# A nanobody against Streptomyces DnaK

The target is the molecular chaperone DnaK from Streptomyces, possibly a single domain of it.

Target sequence: MTPDTSPSRPAAGRLTAHEAGQHLEHERNARLTQLRVIEEAGQDGTDELLAAQKASTQRVLKEIEAAFARLADGSYGTCQDCRKPIPAERLEILPYARHCVPCQRQTT

Starting nanobody, numbered sequentially along the chain: EVQLVESGGGLVQPGRSLTLSCAASGFTVSERSMGWYRQAPGKQRELVAAIFDFFIQYADSVKGRFTISRDNAKNSIYLQMNSLRPEDTALYYCAAKRAFEEERYWGQGTQVTVSS

The predicted pose of the binder on its target:
């Protein structure tokens, strides 16, 4: 009987849920700043490049919010397709990832 | 060793309120994702609300009416249920899970019945 207060799983032992939350907060703040700059730059609404950048930024924000929900319910870090762990190094780079690399290729 | 004990269920009229409690033992509630799930007759178990650290999730059907909270001193979580509807009738379960681990632990459940 041991309290599970340390990383004991080899594949995901270096990234904790608290660290993932910090990465997501950082990404969200960066994207919110980006959105604000895009909106201020394109006030007349006729710039198609800025409109595309705004849409892309909003999509990432939705993915970030979905990742926060997975942190809340404890499902963060599990591939939504195959149910296997997403490698920690992938989540360190892309903290809102839903899928391991193999499954991501199949969904795109 | 991990145990979750729910309480606070009962029969209430529509529009009324209830508070569910879940006392945890064998671990500290701040170390895990804690949540409330419910299962109505003939339906699959569904998430109602979950909390980890300062991250909270609600099912769309309960947003604005239900509030999850955590009391670390009592090692407990709560579900404040306001504006109850007959559709909220279900067996409510407390659950605990760590991210990156497969096992979710469940309590025995407490029945909430909303009926006129």
């Amino acid at each position: 009987m041991t309290p599970d207060t340390s990383p004991s799983r080899p594949a995901a032992g270096r990234l904790t849920a608290h660290e993932a939350g910090q990465h997501l907060e950082h990404e969200r703040n960066a994207r919110l700043t980006q959105l604000r700059v895009i909106e201020e730059a394109g006030q007349d609404g006729t710039d198609e490049l800025l409109a595309a950048q705004k849409a892309s930024t909003q999509r990432v924000l939705k993915e970030i919010e979905a990742a926060f929900a997975r942190l809340a319910d404890g499902s963060y870090g599990t591939c939504q397709d195959c149910r296997k762990p997403i490698p920690a190094e992938r989540l360190e780079i892309l903290p809102y990832a839903r899928h391991c690399v193999p499954c991501q290729r199949q969904t795109t | 060793e991990v145990q979750l004990v729910e309480s606070g269920g009962g029969l209430v009229q529509p529009g009324r309120s209830l508070t569910l409690s879940c006392a945890a033992s064998g671990f500290t509630v701040s170390e895990r994702s804690m949540g409330w799930y419910r299962q109505a007759p003939g339906k699959q178990r569904e998430l109602v609300a979950a909390i980890f650290d300062f991250f909270i999730q609600y099912a769309d059907s309960v947003k604005g009416r239900f509030t999850i909270s955590r009391d670390n001193a009592k090692n407990s979580i709560y579900l404040q249920m306001n504006s109850l509807r007959p559709e909220d009738t279900a067996l409510y379960y407390c659950a605990a899970k760590r991210a990156f681990e497969e096992e979710r632990y469940w309590g025995q459940g407490t029945q909430v019945t909303v009926s006129s």

All structures and outcomes below are computational predictions, not measurements.

## The CDR3 contact and the nearby CDR2 loop

Trial 1 makes the mutation Phe100→Val in the binder's CDR3, where the phenylalanine lies against target Leu15, Thr16, Tyr76, Gly77 and Leu91. Predicted affinity after the mutation is greatly reduced. The variant has no reliably modelled position on the target. A short, branched valine probably cannot span this largely nonpolar patch as the ring does.

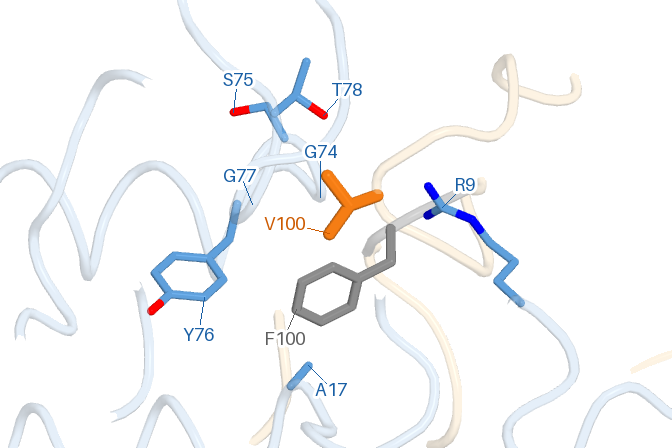
Phe100→Val is overlaid on the earlier pose, with the old side chain gray, the new one orange, and target residues including Ala17, Tyr76 and Gly77 blue. Each close-up shows one of several predicted models, with close polar atoms joined by dashes; the text counts only contacts that most of the models share.

Trial 2 combines Asp53→Gly, at a CDR2 residue touching target His18, with Phe100→Tyr at the same patch as before. Predicted engagement of the target wanes sharply, and no convincing complex forms. Glycine removes a contacting side chain, while tyrosine adds a hydroxyl that may be costly to bury. Either could be responsible.

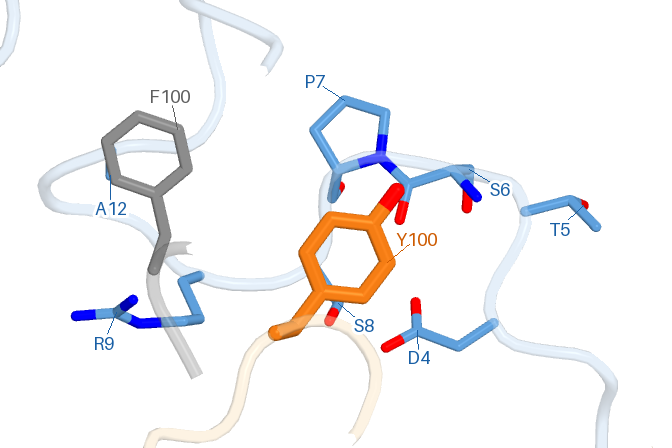
Phe100→Tyr is overlaid on the earlier pose near target Asp4 through Arg9.

Trial 3 pairs Ile51→Gln in CDR2 with Arg98→Pro in CDR3. The original residues only graze target Ala72 and Gly74, respectively. Compared with the best design so far, the pair is predicted to reduce affinity greatly, leaving the binder's placement uncertain. Such slight contacts do not explain the loss, though either mutation might distort its loop.

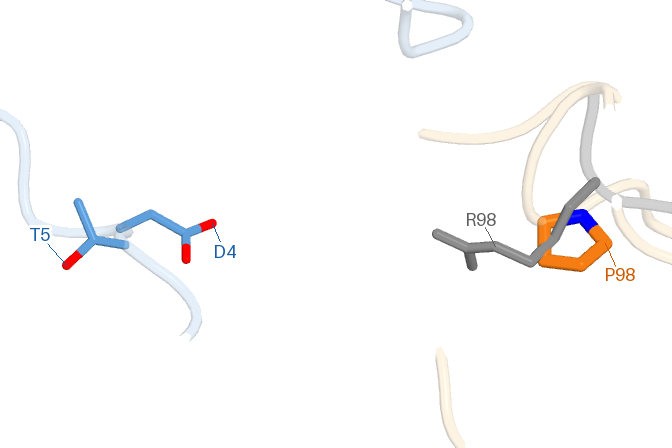
Arg98→Pro is shown with target Asp4 and Thr5.

Trial 4 tests Phe100→Glu, replacing the ring that meets target Leu15, Tyr76 and Leu91. Computed affinity is much lower, with no dependable binding arrangement. A charged carboxylate is likely a poor match for these neighbours, which offer little compensation for the water it must shed.

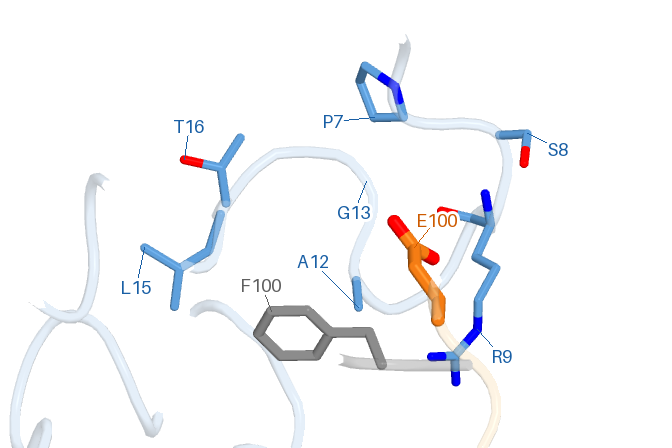
Phe100→Glu is overlaid on the earlier pose near target Arg9, Leu15 and Thr16.

## Around the target segment from Ala69 to Gly77

Trial 5 makes Glu31→Thr and Gln57→Tyr. Binder Glu31 has no stable contact with the target, whereas Gln57 rests on target Ala69. Modelled engagement weakens greatly, and the complex is poorly defined. A bulky tyrosine may crowd the target helix, but an indirect effect of Thr31 on CDR1 is also possible.

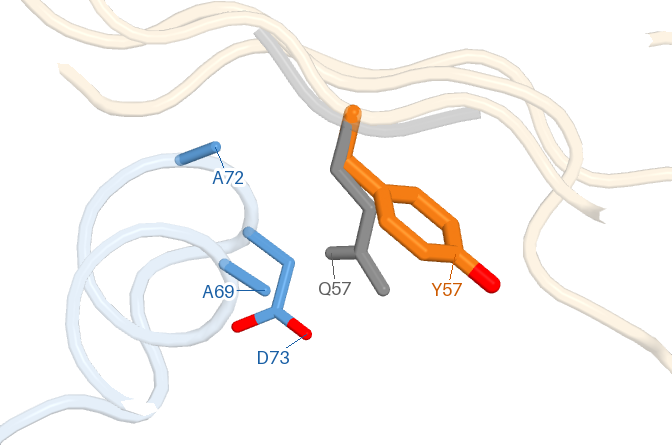
Gln57→Tyr is overlaid on the earlier pose beside target Ala69, Ala72 and Asp73.

Trial 6 introduces Ser33→Leu in CDR1. The serine sits against target Asp73 and hydrogen-bonds to the backbone of Ala72, Asp73 and Gly74, where a helix ends. The mutation is predicted to reduce affinity severely. No reliable fit emerges, plausibly because leucine lacks the hydroxyl and needs much more room.

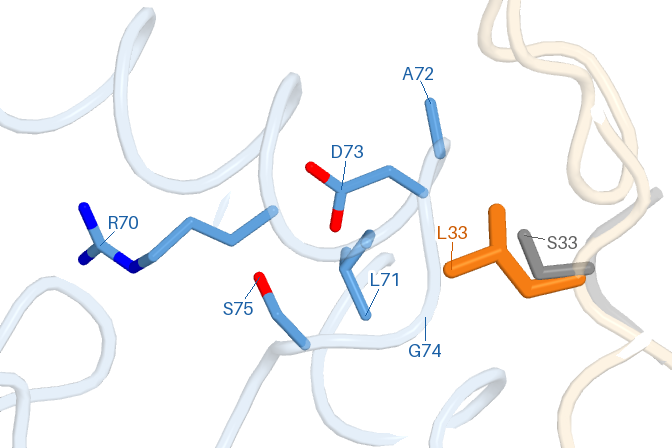
Ser33→Leu is overlaid on the earlier pose beside target Arg70 through Ser75.

Trial 7 tests Phe100→Met, again replacing the ring that lies on target Leu15, Tyr76 and their neighbours. Expected affinity falls steeply, and the binder cannot be placed with confidence. Methionine is nonpolar but flexible, which suggests that this patch needs a rigid, flat shape as well as hydrophobicity.

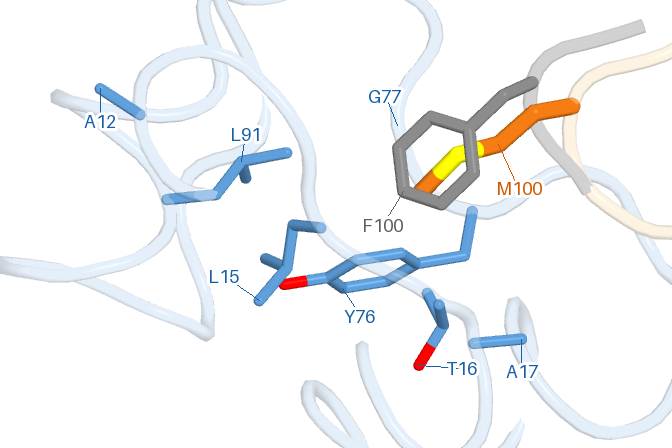
Phe100→Met is shown with target Leu15, Thr16, Tyr76 and Leu91.

Trial 8 combines Ser33→Asn, at the serine bonded to the target backbone, with Phe55→Tyr in CDR2. Binder Phe55 contacts target Gly21, Phe68, Leu71 and Ala72. Predicted engagement drops sharply, without a trustworthy complex. Asparagine may be too long to reproduce the serine's bonds, although this trial alone cannot separate the mutations.

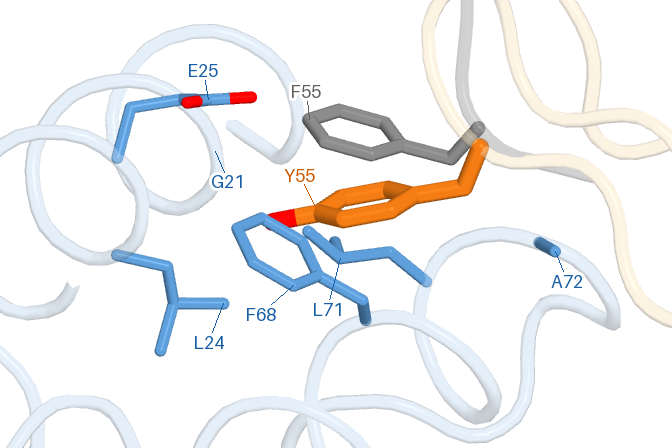
Phe55→Tyr is overlaid on the earlier pose among target Gly21, Glu25, Phe68 and Leu71.

Trial 9 makes Lys97→Thr in CDR3. The lysine lies against target Gly74 and hydrogen-bonds to its backbone. The mutation is predicted to lower affinity greatly, and the variant's orientation is unresolved. Threonine is probably too short to reach the same backbone.

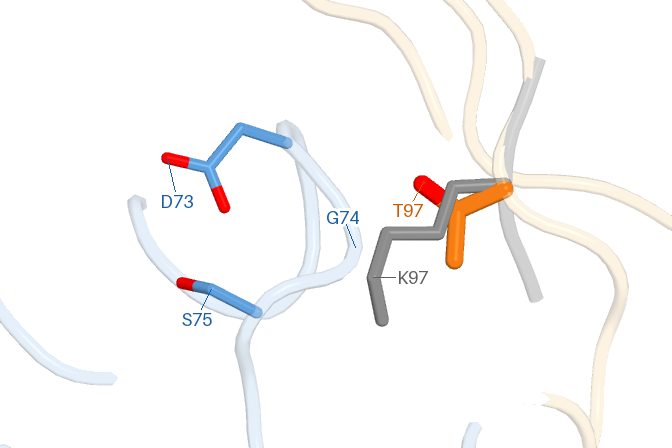
Lys97→Thr is overlaid on the earlier pose near target Asp73, Gly74 and Ser75.

Trial 10 pairs Lys97→Arg with Arg98→Gly, changing the residue bonded to target Gly74 and a neighbour that only brushes it. Computed affinity is far lower, with no credible placement. Keeping a positive charge at position 97 is not enough here: arginine's broader tip may fit poorly, or glycine may loosen the loop. The starting nanobody remains the best design so far.

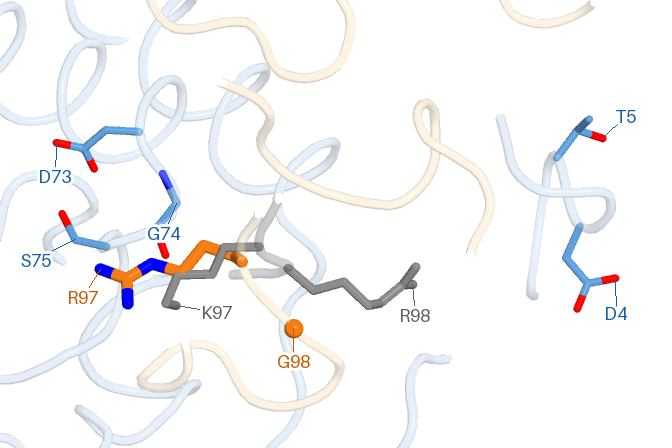
Lys97→Arg and Arg98→Gly are shown with target Asp4, Thr5 and Asp73 through Ser75.

## CDR2 and the target helices

Trial 11 introduces Phe55→Glu where the binder's ring meets target Gly21, Phe68, Leu71 and Ala72. Modelled engagement wanes greatly, and no well-defined complex results. The likely cause is the exchange of a broad ring for a charge on a nonpolar helical surface, with the like-charged target Glu25 nearby.

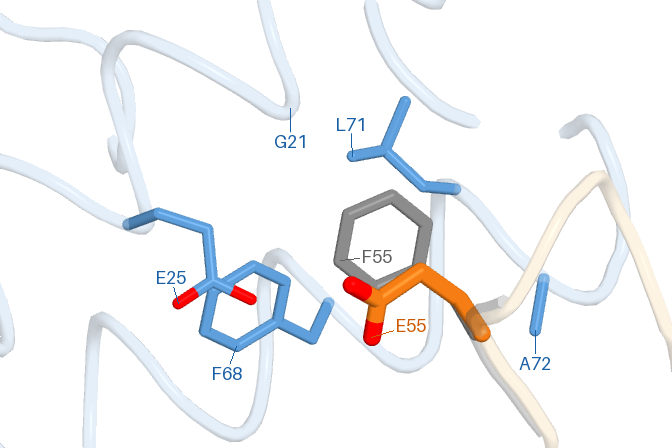
Phe55→Glu is overlaid on the earlier pose among target Gly21, Glu25, Phe68 and Leu71.

Trial 12 makes Phe55→Tyr alone, on that same helical surface. Compared with the best design so far, it is predicted to enhance affinity greatly. Tyrosine keeps the ring's contacts and adds a hydrogen bond to target Glu25, which probably accounts for the gain. This result also points to Ser33→Asn as the harmful mutation in trial 8. Tyr55 is carried forward.

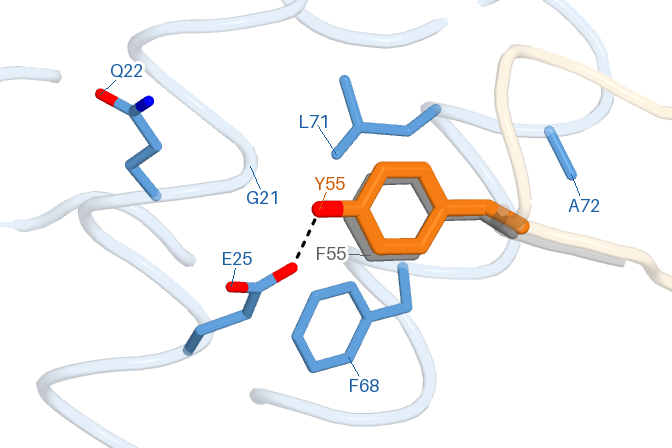
Phe55→Tyr is shown with target Gly21, Glu25, Phe68, Leu71 and Ala72.

Trial 13 adds Gln57→Thr, at the contact with target Ala69, and Phe100→Leu, at the patch around target Tyr76. Predicted affinity is reduced, so the pair is set aside. Thr57 touches both Ala69 and Ala72 of the target, but Leu100 makes no lasting contact. Binder Ala50 also loses target Ala72, and binder Phe52 loses target His18. The vacated CDR3 patch is the likeliest cause, though neither mutation is tested alone.

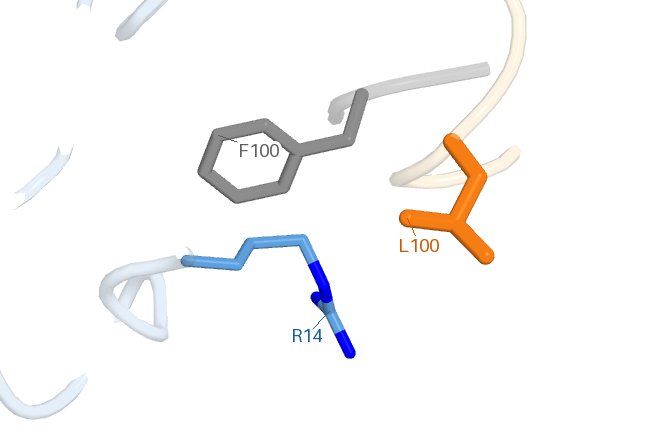
Phe100→Leu is shown near target Arg14, with the old binder overlaid on the new pose.

Trial 14 combines Asp53→Glu with Gln57→Thr, at residues touching target His18 and Ala69, respectively. Predicted engagement intensifies, and both mutations join Tyr55 in the best design so far. Glu53 keeps the His18 contact and adds a hydrogen bond to it, plausibly through its longer reach, while Thr57 again meets target Ala69 and Ala72. Binder framework residue Leu47 gains contact with target Asp73, although binder Phe52 loses His18. Either mutation, or both, may supply the benefit.

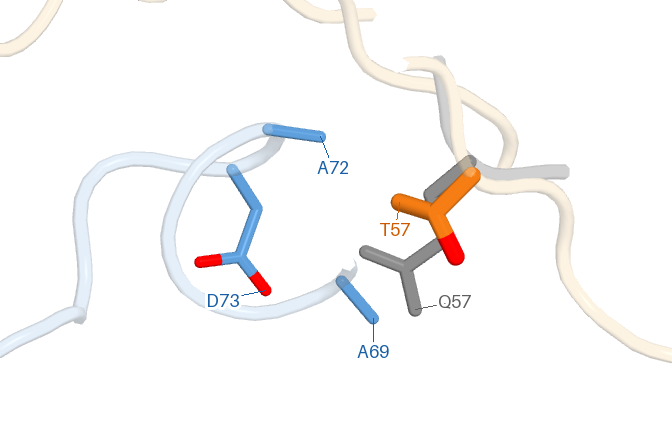
Gln57→Thr is shown with target Ala69, Ala72 and Asp73.

## The surface around target Ala17, Glu25 and Gly74

Trial 15 makes Ile51→Tyr and Ala99→Met. The isoleucine skims target Ala72, and the alanine only lightly meets target Ala17, Gly74 and Tyr76. The pair is predicted to reduce affinity and is not kept. Met99 settles against target Ala17, Leu71 and Tyr76, but Tyr51 still only skims Ala72, and binder Glu53 loses both its packing and its hydrogen bond with target His18. Added bulk at either position may displace CDR2, offsetting the new contacts.

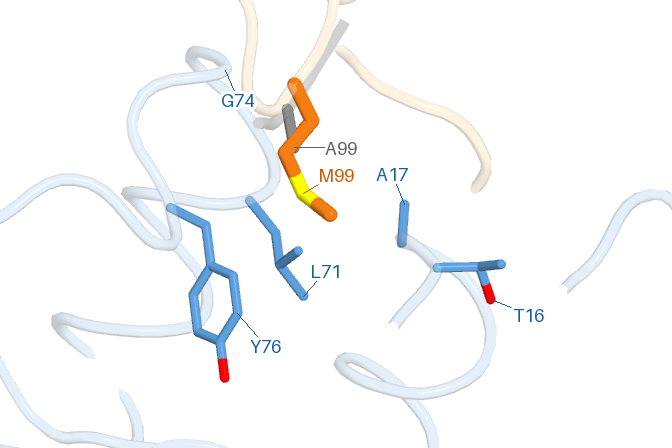
Ala99→Met is shown with target Ala17, Leu71 and Tyr76.

Trial 16 tests Ser33→Val at the serine bonded to the backbone of target Ala72, Asp73 and Gly74. Computed engagement wanes sharply, so serine stays. Valine touches Asp73 and Gly74 without those hydrogen bonds, and the binder shifts. Its Phe100 gains contact with target Pro10, while its Leu47 and Glu53 lose target Asp73 and His18, respectively. Since even this compact replacement fares poorly, the hydroxyl appears to matter.

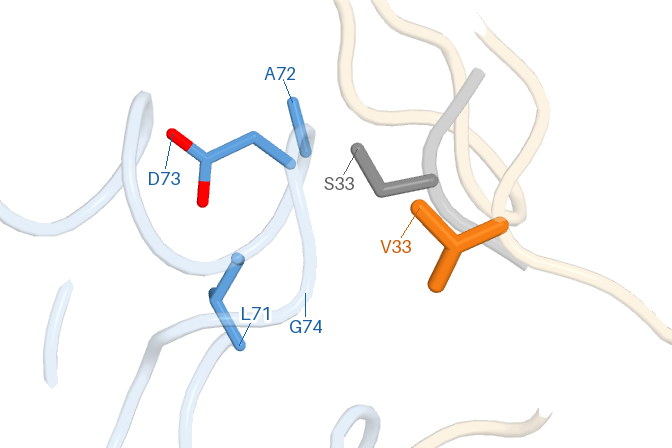
Ser33→Val is shown with target Leu71 through Gly74.

Trial 17 pairs Phe54→Lys with Ala99→Val. Binder Phe54 touches target Glu25 in the starting design but has no stable contact in the best design so far, and Ala99 still just grazes target Ala17, Gly74 and Tyr76. Predicted affinity is improved, and both mutations are kept. Lys54 forms a salt bridge with target Glu25, Val99 fits against target Ala17 and Tyr76, and binder Phe52 picks up contact with target Leu71. Charge pairing and modest extra packing may both help, but their shares cannot be separated.

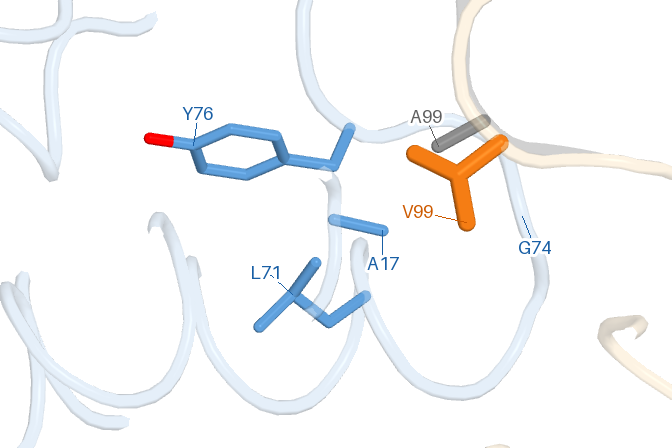
Ala99→Val is shown with target Ala17, Leu71, Gly74 and Tyr76.

## The interface as a whole

The best design overall carries Asp53→Glu, Phe54→Lys, Phe55→Tyr, Gln57→Thr and Ala99→Val. Its interface is modelled with confidence, and its predicted binding ranks far above that of the starting nanobody.

Final sequence: EVQLVESGGGLVQPGRSLTLSCAASGFTVSERSMGWYRQAPGKQRELVAAIFEKYITYADSVKGRFTISRDNAKNSIYLQMNSLRPEDTALYYCAAKRVFEEERYWGQGTQVTVSS

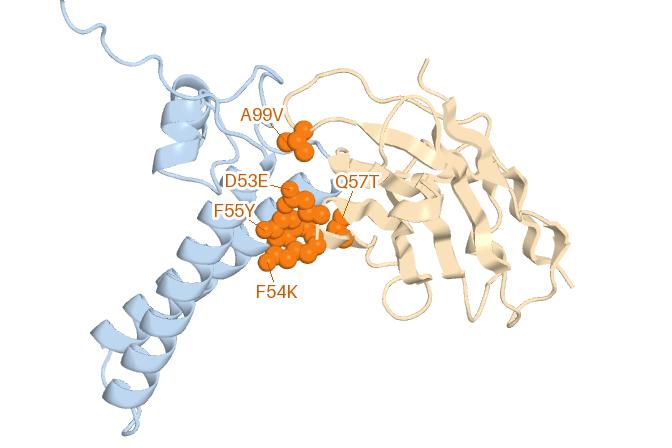
The whole final complex shows the target in pale blue and the binder in pale orange, with side chains that differ from the start as orange spheres.

The predictions favor two aromatic anchors on the binder. Phe100 covers the patch around target Leu15, Tyr76 and Leu91, and every variant that replaces it ranks lower. Tyr55 lies on the target helices and hydrogen-bonds to target Glu25 and, in the final model, the Gly21 backbone. It is the only mutation whose predicted benefit is shown in isolation.

Along the target backbone from Ala72 to Gly74, the models favor precisely placed hydrogen-bonding groups: the small hydroxyl of binder Ser33 and the long reach of Lys97. Binder Arg104 also bonds to this stretch, though it is never varied.

Around these contacts, the favored binder has Glu53 facing target His18, Lys54 facing target Glu25, and compact, branched residues at positions 57 and 99, all on the evidence of paired mutations. The predictions argue against an acidic residue at either anchor, a non-aromatic one at 100, a larger or nonpolar one at 33, and a short one at 97. Binder positions 51 and 98 also call for caution: they scarcely meet the target, yet every pair of mutations involving them ranks lower.